User: The target is a glutaredoxin family protein: MKLTLYTRPTCSDCQQAKKYLKEESIPYTEIDLSNQPDKEGELRAVTGTGIVPAFVFSKQLFFGIKVKRDVYIGFERNEAAVRKLSQAIKSG

The starting antibody Fv, numbered sequentially along each chain, is: VH: QVQLVESGGGVVQPGRSLRLSCAASGFVFSVYNMHWVRQTTGKGLEWVAIINYDGDSQYYADSVKGRLTISRDNSKNTLYLQMNSLRVEDTALYYCARAGFEPNSDALYLDIWGQGTMVTVSS VL: DIQMTQSPSTLSASVGDRVTITCRASQSINDELAWYQQKPGKAPNLLIYKASTLQSGVPSRFSGSGSGTEFTLTISSLQPDDFATYYCQQDYKPHTFGQGTRVEIK

Computed backbone of the complex, before any changes:
Amino acid sequence: MKLTLYTRPTCSDCQQAKKYLKEESIPYTEIDLSNQPDKEGELRAVTGTGIVPAFVFSKQLFFGIKVKRDVYIGFERNEAAVRKLSQAIKSG
Amino acid sequence: QVQLVESGGGVVQPGRSLRLSCAASGFVFSVYNMHWVRQTTGKGLEWVAIINYDGDSQYYADSVKGRLTISRDNSKNTLYLQMNSLRVEDTALYYCARAGFEPNSDALYLDIWGQGTMVTVSS
Amino acid sequence: DIQMTQSPSTLSASVGDRVTITCRASQSINDELAWYQQKPGKAPNLLIYKASTLQSGVPSRFSGSGSGTEFTLTISSLQPDDFATYYCQQDYKPHTFGQGTRVEIK
């Protein structure tokens, strides 16, 4: 399972999300939309919105034949679910 | 307009190689898993290979393992199928297809198909 | 492998007829079934996914039902444009297609 985090530079909830992920040593890929404006289309296609932080937990099922994406918009709003799924990445 | 266009088919002898391409347009290619499916009059539709959206994982039907290789270049919106050590039974119309996608759900159904490119393996 | 068996292999029907095509799976696949229409010289088109969900743009005369091992595609009133071959596909694990059903219009 992989985590992709979409962020904007002045988003305080994004800063809290990154602080949590760094402190807990959770592997993730950050997409900072100020540095990668071509990724705005990707954010909207995957999450249905332009709102950040967006947590996208991607896992392969059935030897990678299926992919499931679990999407969470906002860290504070979804803290329990995000913490649970993030710790699952560390445990494998 | 959402579109997939296959190319690179042809007539080749057994043991030779071909490389198929599939050009994608009108959608965000990099978020979709992509498939190759082949069709013959005798066997109908047969799944060949799957590659995940970021290209990290590839999966093959047993009949093609070790001979066919799926790959993608998300910067060029292109899917590939490298076909080595071709056999007569690989003769088929090869389709490129996009797996359906909904947030918070998995999918394996194929919602967009190309028109196919013909591969004929004969001596 | 999950085997998918369609019936009938071929049917002939008149415009306006109700047409029913059956697909059976060799094991339970829950609702993980899709239906495709293929016209001569064209690629398959998705009609239905998750057994009963109509794809955007598909006419409402098409419907799907079933779960587990037995599934049905129904065309409530056959139109000339519905002359085609129909395939079911399980998408529960590495997907398998049915052998197809050819619908001929009298």

Reply: All structures and binding effects here come from computation, not measurement.

User: The first candidate is H:N33F. In CDR-H1, H:Asn33 only grazes target Gly64, Ile65, Lys66 and Val67. What does phenylalanine do?

Reply: Predicted affinity is about unchanged, so the starting design remains the baseline. The ring packs against target Ile65, Lys66 and Val67, and L:Pro94 gains contact with target Phe62. However, H:Asp54 and H:Asp56 lose their salt bridges to target Lys2, so gains and losses may cancel.

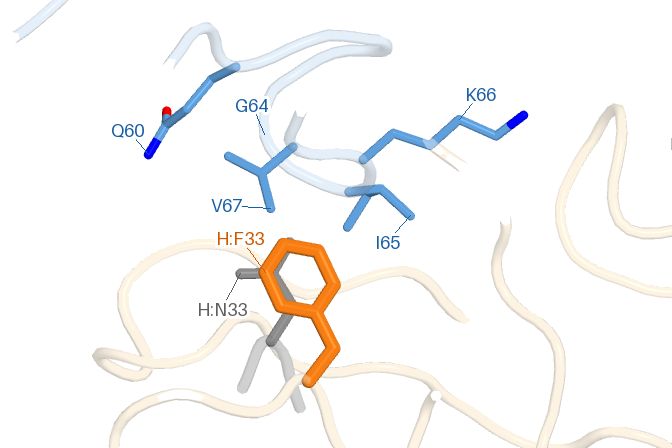
H:N33F, with the old side chain gray, the new one orange, and target Gln60 and Gly64 through Val67 blue. Throughout, dashed lines are the polar contacts of just the one model drawn; only those that persist from model to model count as bonds in the text.

User: In the same loop, H:Val28 rests against target Gly41, Glu42 and Ala45. How does H:V28G fare?

Reply: It scores below the baseline, so valine stays. There is no reliable pose to inspect, but removing the side chain probably costs its packing against this target helix.

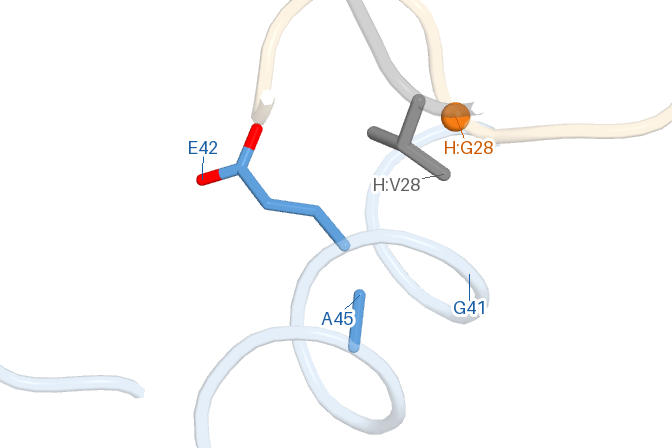
H:V28G with target Gly41, Glu42 and Ala45.

User: What about H:D56Y in CDR-H2, where the aspartate forms a salt bridge with target Lys2?

Reply: It scores about level with the baseline and is not kept. Tyrosine finds no lasting target contact, and H:Asp54 also loses its bridge to that lysine. This suggests that these charge pairs contribute little overall.

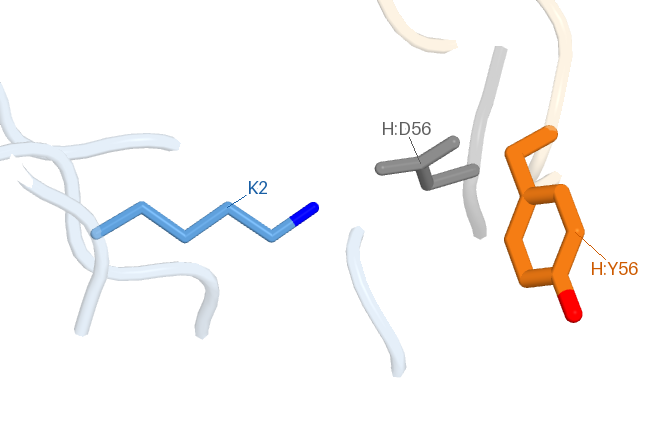
H:D56Y with target Lys2.

User: In CDR-H3, H:Phe101 lies against target Val46 and Arg69. What happens with H:F101M?

Reply: Predicted affinity decreases, and phenylalanine stays. The modelled complex is too uncertain to give new contacts. A flat, rigid ring may cover the valine and the arginine's long side chain better than flexible methionine does.

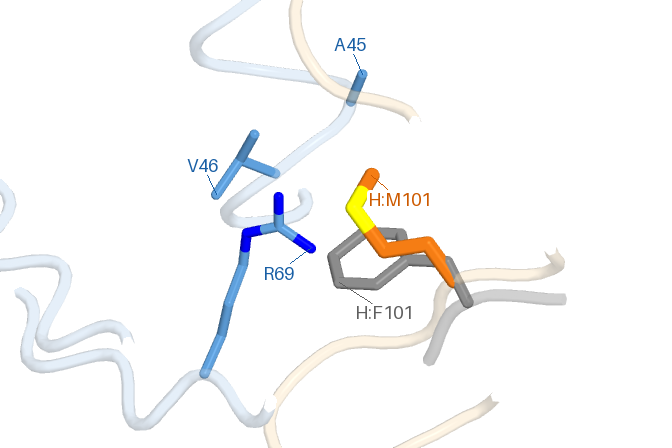
H:F101M with target Ala45, Val46 and Arg69.

User: H:Ala107, also in CDR-H3, has no consistent contact with the target. What does H:A107I do?

Reply: Predicted affinity increases, making this candidate the baseline. Isoleucine has no consistent target contact either, so the contacts do not explain the gain. Its branched side chain might help shape the loop.

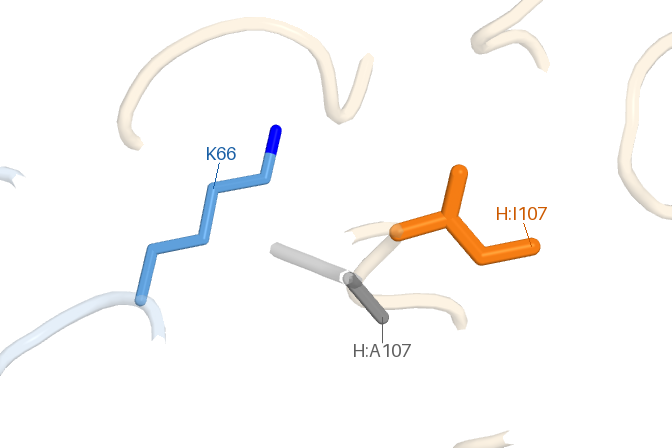
H:A107I with target Lys66.

User: Its neighbour H:Asp106 now touches target Lys68 and hydrogen-bonds through its own backbone to target Lys66. How does H:D106Q compare?

Reply: This candidate scores below the baseline and is dropped. Glutamine still touches target Lys68, but the backbone bond is gone. The longer side chain may fit poorly here, and losing a negative charge near the lysines could contribute.

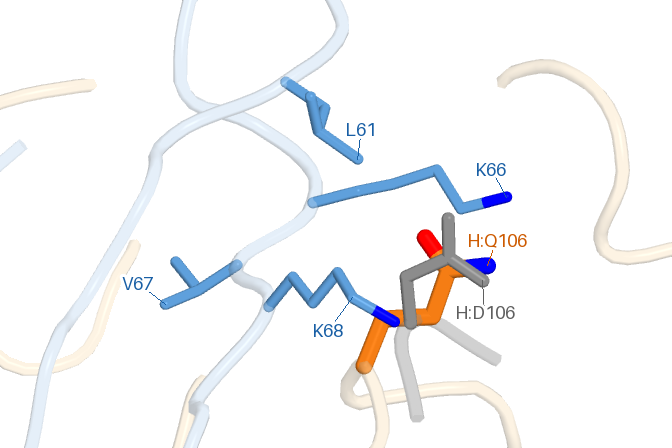
H:D106Q with target Leu61, Lys66, Val67 and Lys68.

User: Further along CDR-H3, H:Leu108 packs against target Lys66. What comes of H:L108N?

Reply: Predicted affinity increases greatly, and the substitution joins the baseline. Asparagine itself only brushes target Ile65, and H:Asp106 loses contact with target Lys68. Elsewhere, H:Ser30 gains a hydrogen bond to target Glu42, H:Tyr53 gains one to target Ser58, and H:Val31 reaches target Ala45. A small polar residue here may let the other heavy-chain loops settle more closely onto the target.

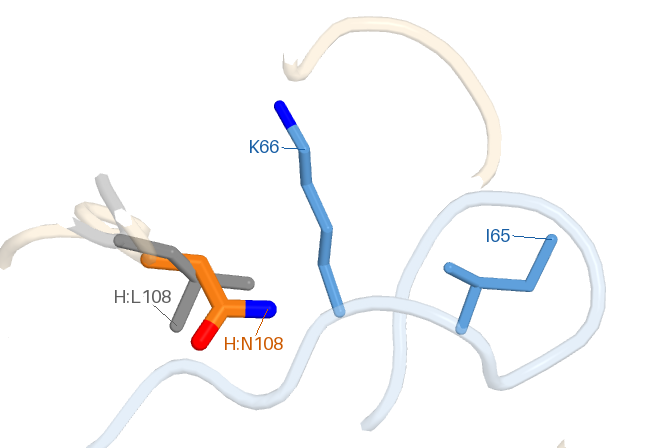
H:L108N with target Ile65 and Lys66.

User: H:Asn104 in CDR-H3 pairs backbone to backbone with target Arg69 and hydrogen-bonds to the backbone of target Val71. What about H:N104Y?

Reply: It scores far below the baseline, so asparagine stays. No dependable pose emerges. Asparagine's compact amide suits bonding to an exposed strand backbone, and a bulky ring may disturb that fit.

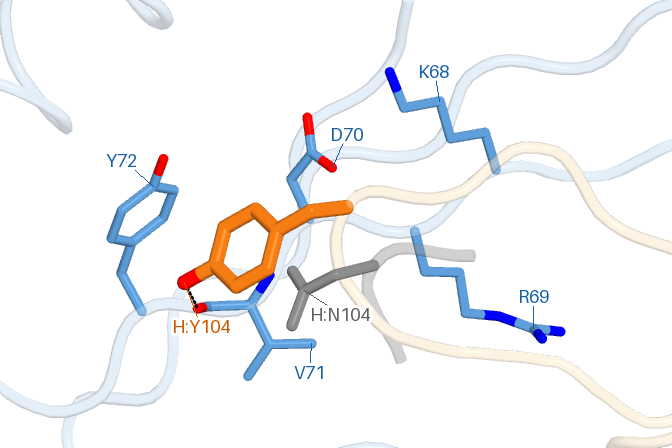
H:N104Y with target Lys68 through Tyr72.

User: H:Asn108 makes only glancing contact with target Ile65. How does H:N108M turn out?

Reply: Predicted affinity decreases, and the baseline keeps asparagine. Methionine packs against target Ile65 and Lys66, and H:Asp106 regains target Lys68, but the contacts recently gained by H:Ser30, H:Val31 and H:Tyr53 disappear. Like leucine, this larger hydrophobic residue seems to gain local packing at the expense of the wider interface.

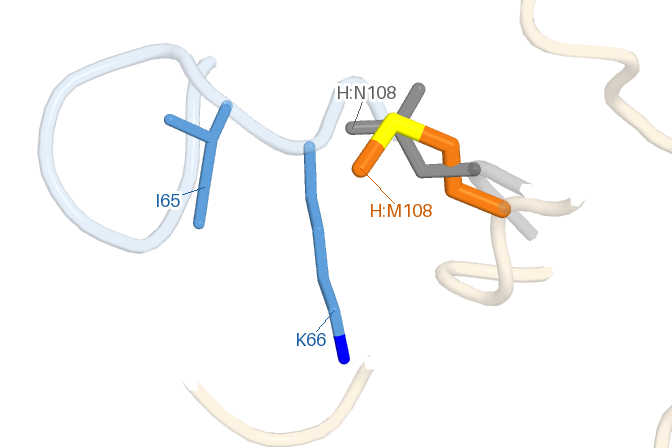
H:N108M with target Ile65 and Lys66.

User: In CDR-H2, H:Tyr59 currently leans on target Ile65. What is the effect of H:Y59S?

Reply: Predicted affinity holds about steady, and the baseline stands. Serine still contacts target Ile65, which suggests that the aromatic ring is dispensable.

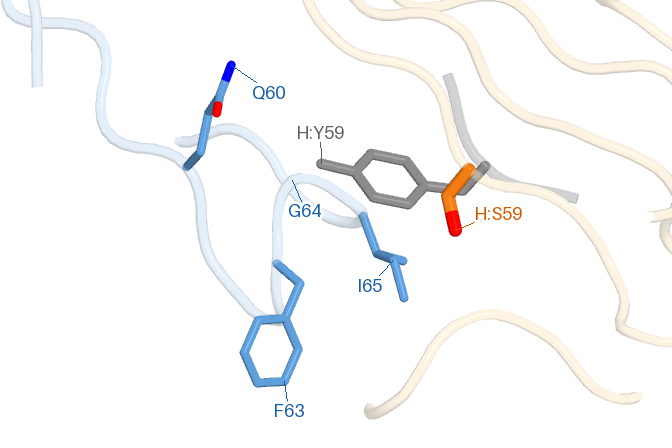
H:Y59S with target Gln60, Phe63, Gly64 and Ile65.

User: H:Asp106 now packs against target Leu61 and Lys66 and forms a salt bridge with that lysine. What does H:D106T give?

Reply: It scores on a par with the baseline, so aspartate remains. Threonine gives up the salt bridge and target Leu61, lying against target Lys66 and Lys68 instead. Together with the glutamine result on an earlier baseline, this suggests that a short side chain matters more than charge.

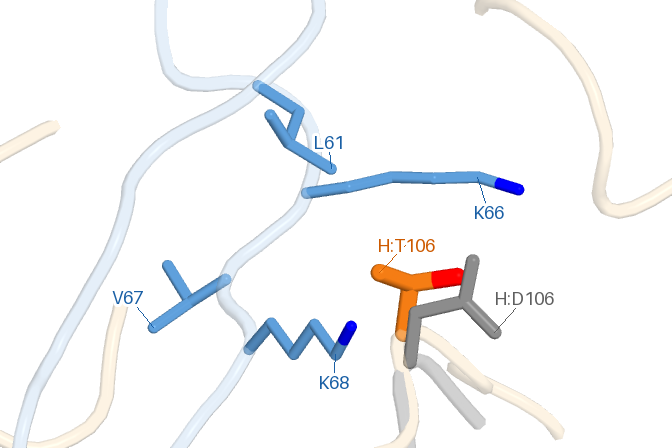
H:D106T with target Leu61, Lys66, Val67 and Lys68.

User: H:Asn52 in CDR-H2 scarcely reaches target Val67. How about H:N52V?

Reply: This candidate scores above the baseline and replaces it. The new valine packs against target Val67, and H:Tyr59 gains a hydrogen bond to target Gln60. A nonpolar side chain probably matches this hydrophobic spot on the strand better than an amide.

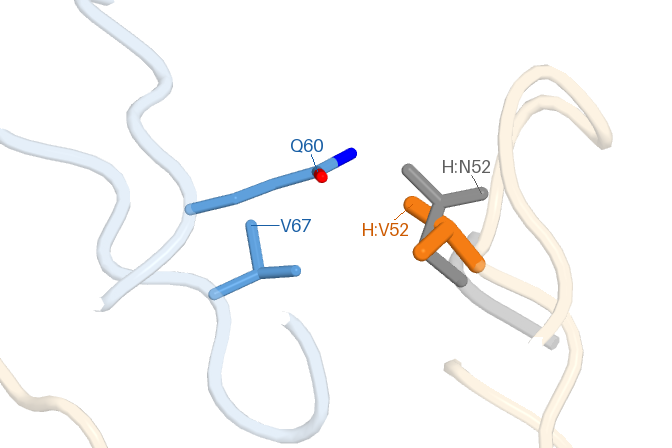
H:N52V with target Gln60 and Val67.

User: Besides bonding to target Gln60, H:Tyr59 now touches target Gly64. What happens with H:Y59P?

Reply: Predicted affinity increases, and proline is carried forward. It sits against target Gly64 and Ile65, while H:Asp56 picks up a hydrogen bond to target Gln60. H:Val52 also reaches target Gly64, and H:Asn108 meets target Lys66. Since serine made little difference earlier, the benefit may come from proline's rigid ring more than from its smaller size.

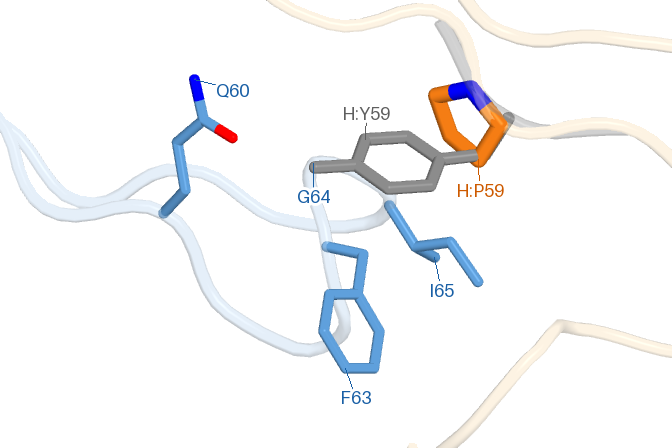
H:Y59P with target Gln60, Phe63, Gly64 and Ile65.

User: On this baseline, H:Asn104 still bonds to the backbones of target Arg69 and Val71. How does H:N104Y fare here?

Reply: Predicted affinity again decreases sharply, and the substitution is rejected. Tyrosine keeps those bonds and adds packing against target Asp70 and Val71. However, H:Val52 loses target Gly64, H:Asn108 loses target Lys66, and H:Ser57 loses a hydrogen bond to target Gln60. Making room for the ring may displace other parts of the binder.

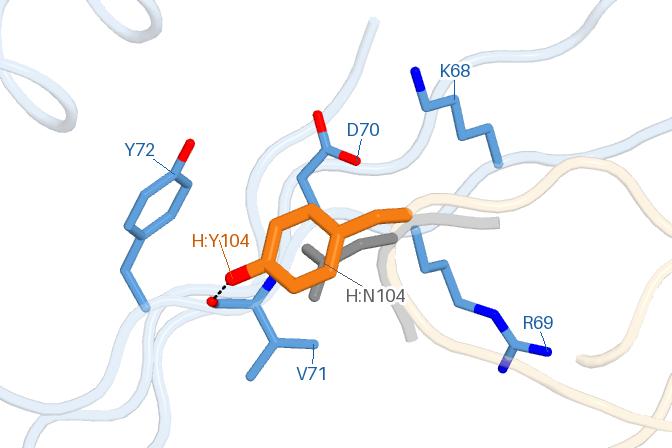
H:N104Y with target Lys68, Arg69, Asp70, Val71 and Tyr72.

User: H:Tyr53 in CDR-H2 hydrogen-bonds to target Ser58 and lies against target Val67 and Arg69. What does H:Y53L do?

Reply: It scores far below the baseline, so tyrosine stays. Leucine retains only target Val67. H:Ser30, H:Val31 and H:Val52 also lose target Glu42, Ala45 and Gly64, respectively, although H:Ser57 gains target Gly64 and L:Tyr92 gains target Phe62. Tyrosine's ring and hydroxyl probably help anchor both CDR-H1 and CDR-H2.

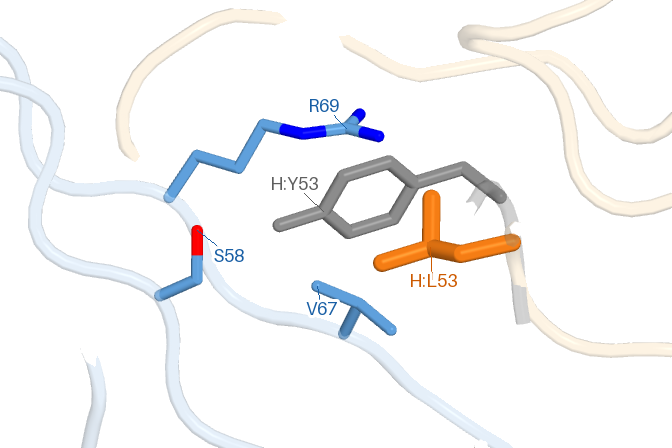
H:Y53L with target Ser58, Val67 and Arg69.

User: H:Asp56 has a salt bridge to target Lys2 and a hydrogen bond to target Gln60. What about H:D56S?

Reply: Predicted affinity hardly moves, leaving the baseline as it is. Serine keeps the hydrogen bond without the bridge. As with tyrosine here, the negative charge appears optional.

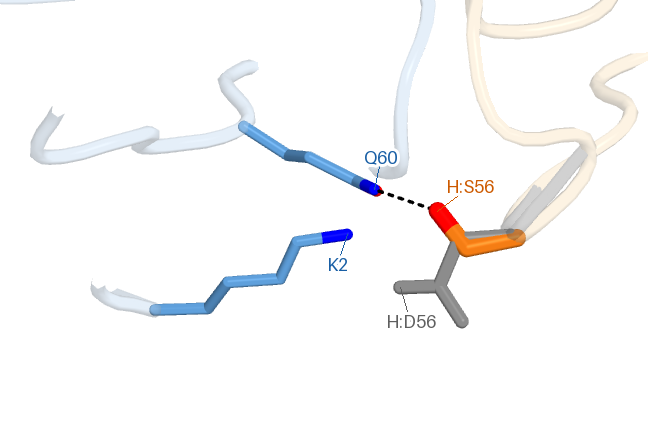
H:D56S with target Lys2 and Gln60.

User: Which design comes out best overall?

Reply: The design with H:N52V+H:Y59P+H:A107I+H:L108N scores far above the start in predicted affinity, and its interface is modelled with confidence.

Its sequence is: VH: QVQLVESGGGVVQPGRSLRLSCAASGFVFSVYNMHWVRQTTGKGLEWVAIIVYDGDSQPYADSVKGRLTISRDNSKNTLYLQMNSLRVEDTALYYCARAGFEPNSDINYLDIWGQGTMVTVSS VL: DIQMTQSPSTLSASVGDRVTITCRASQSINDELAWYQQKPGKAPNLLIYKASTLQSGVPSRFSGSGSGTEFTLTISSLQPDDFATYYCQQDYKPHTFGQGTRVEIK

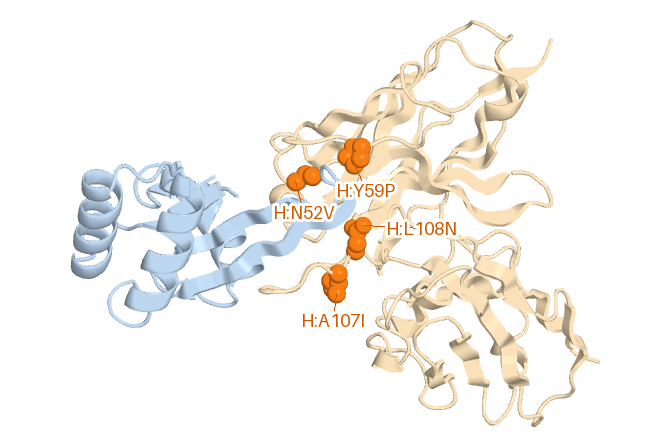
The final complex, with the target pale blue, the binder pale orange and the side chains that differ from the start as orange spheres.

User: What does this target want from a binder?

Reply: The predictions favor a close fit along target Gly64 through Val71, supported by packing against the helix around target Glu42. They favor aromatic side chains at H:Tyr53 and H:Phe101, a compact amide at H:Asn104 for the strand backbone, and small nonpolar residues at H:Val28, H:Val52 and H:Pro59. In CDR-H3 they also prefer isoleucine at H:107, small polar asparagine at H:108, and a short residue such as aspartate or threonine at H:106. L:Glu32 and L:Asp91 bond to target Lys66, though no candidate tests their importance, while the salt bridges to target Lys2 seem dispensable.

The predictions argue against glycine at H:28, leucine at H:53, methionine at H:101 and glutamine at H:106. They also disfavor tyrosine at H:104 and leucine or methionine at H:108, where extra local packing comes with lost contacts elsewhere.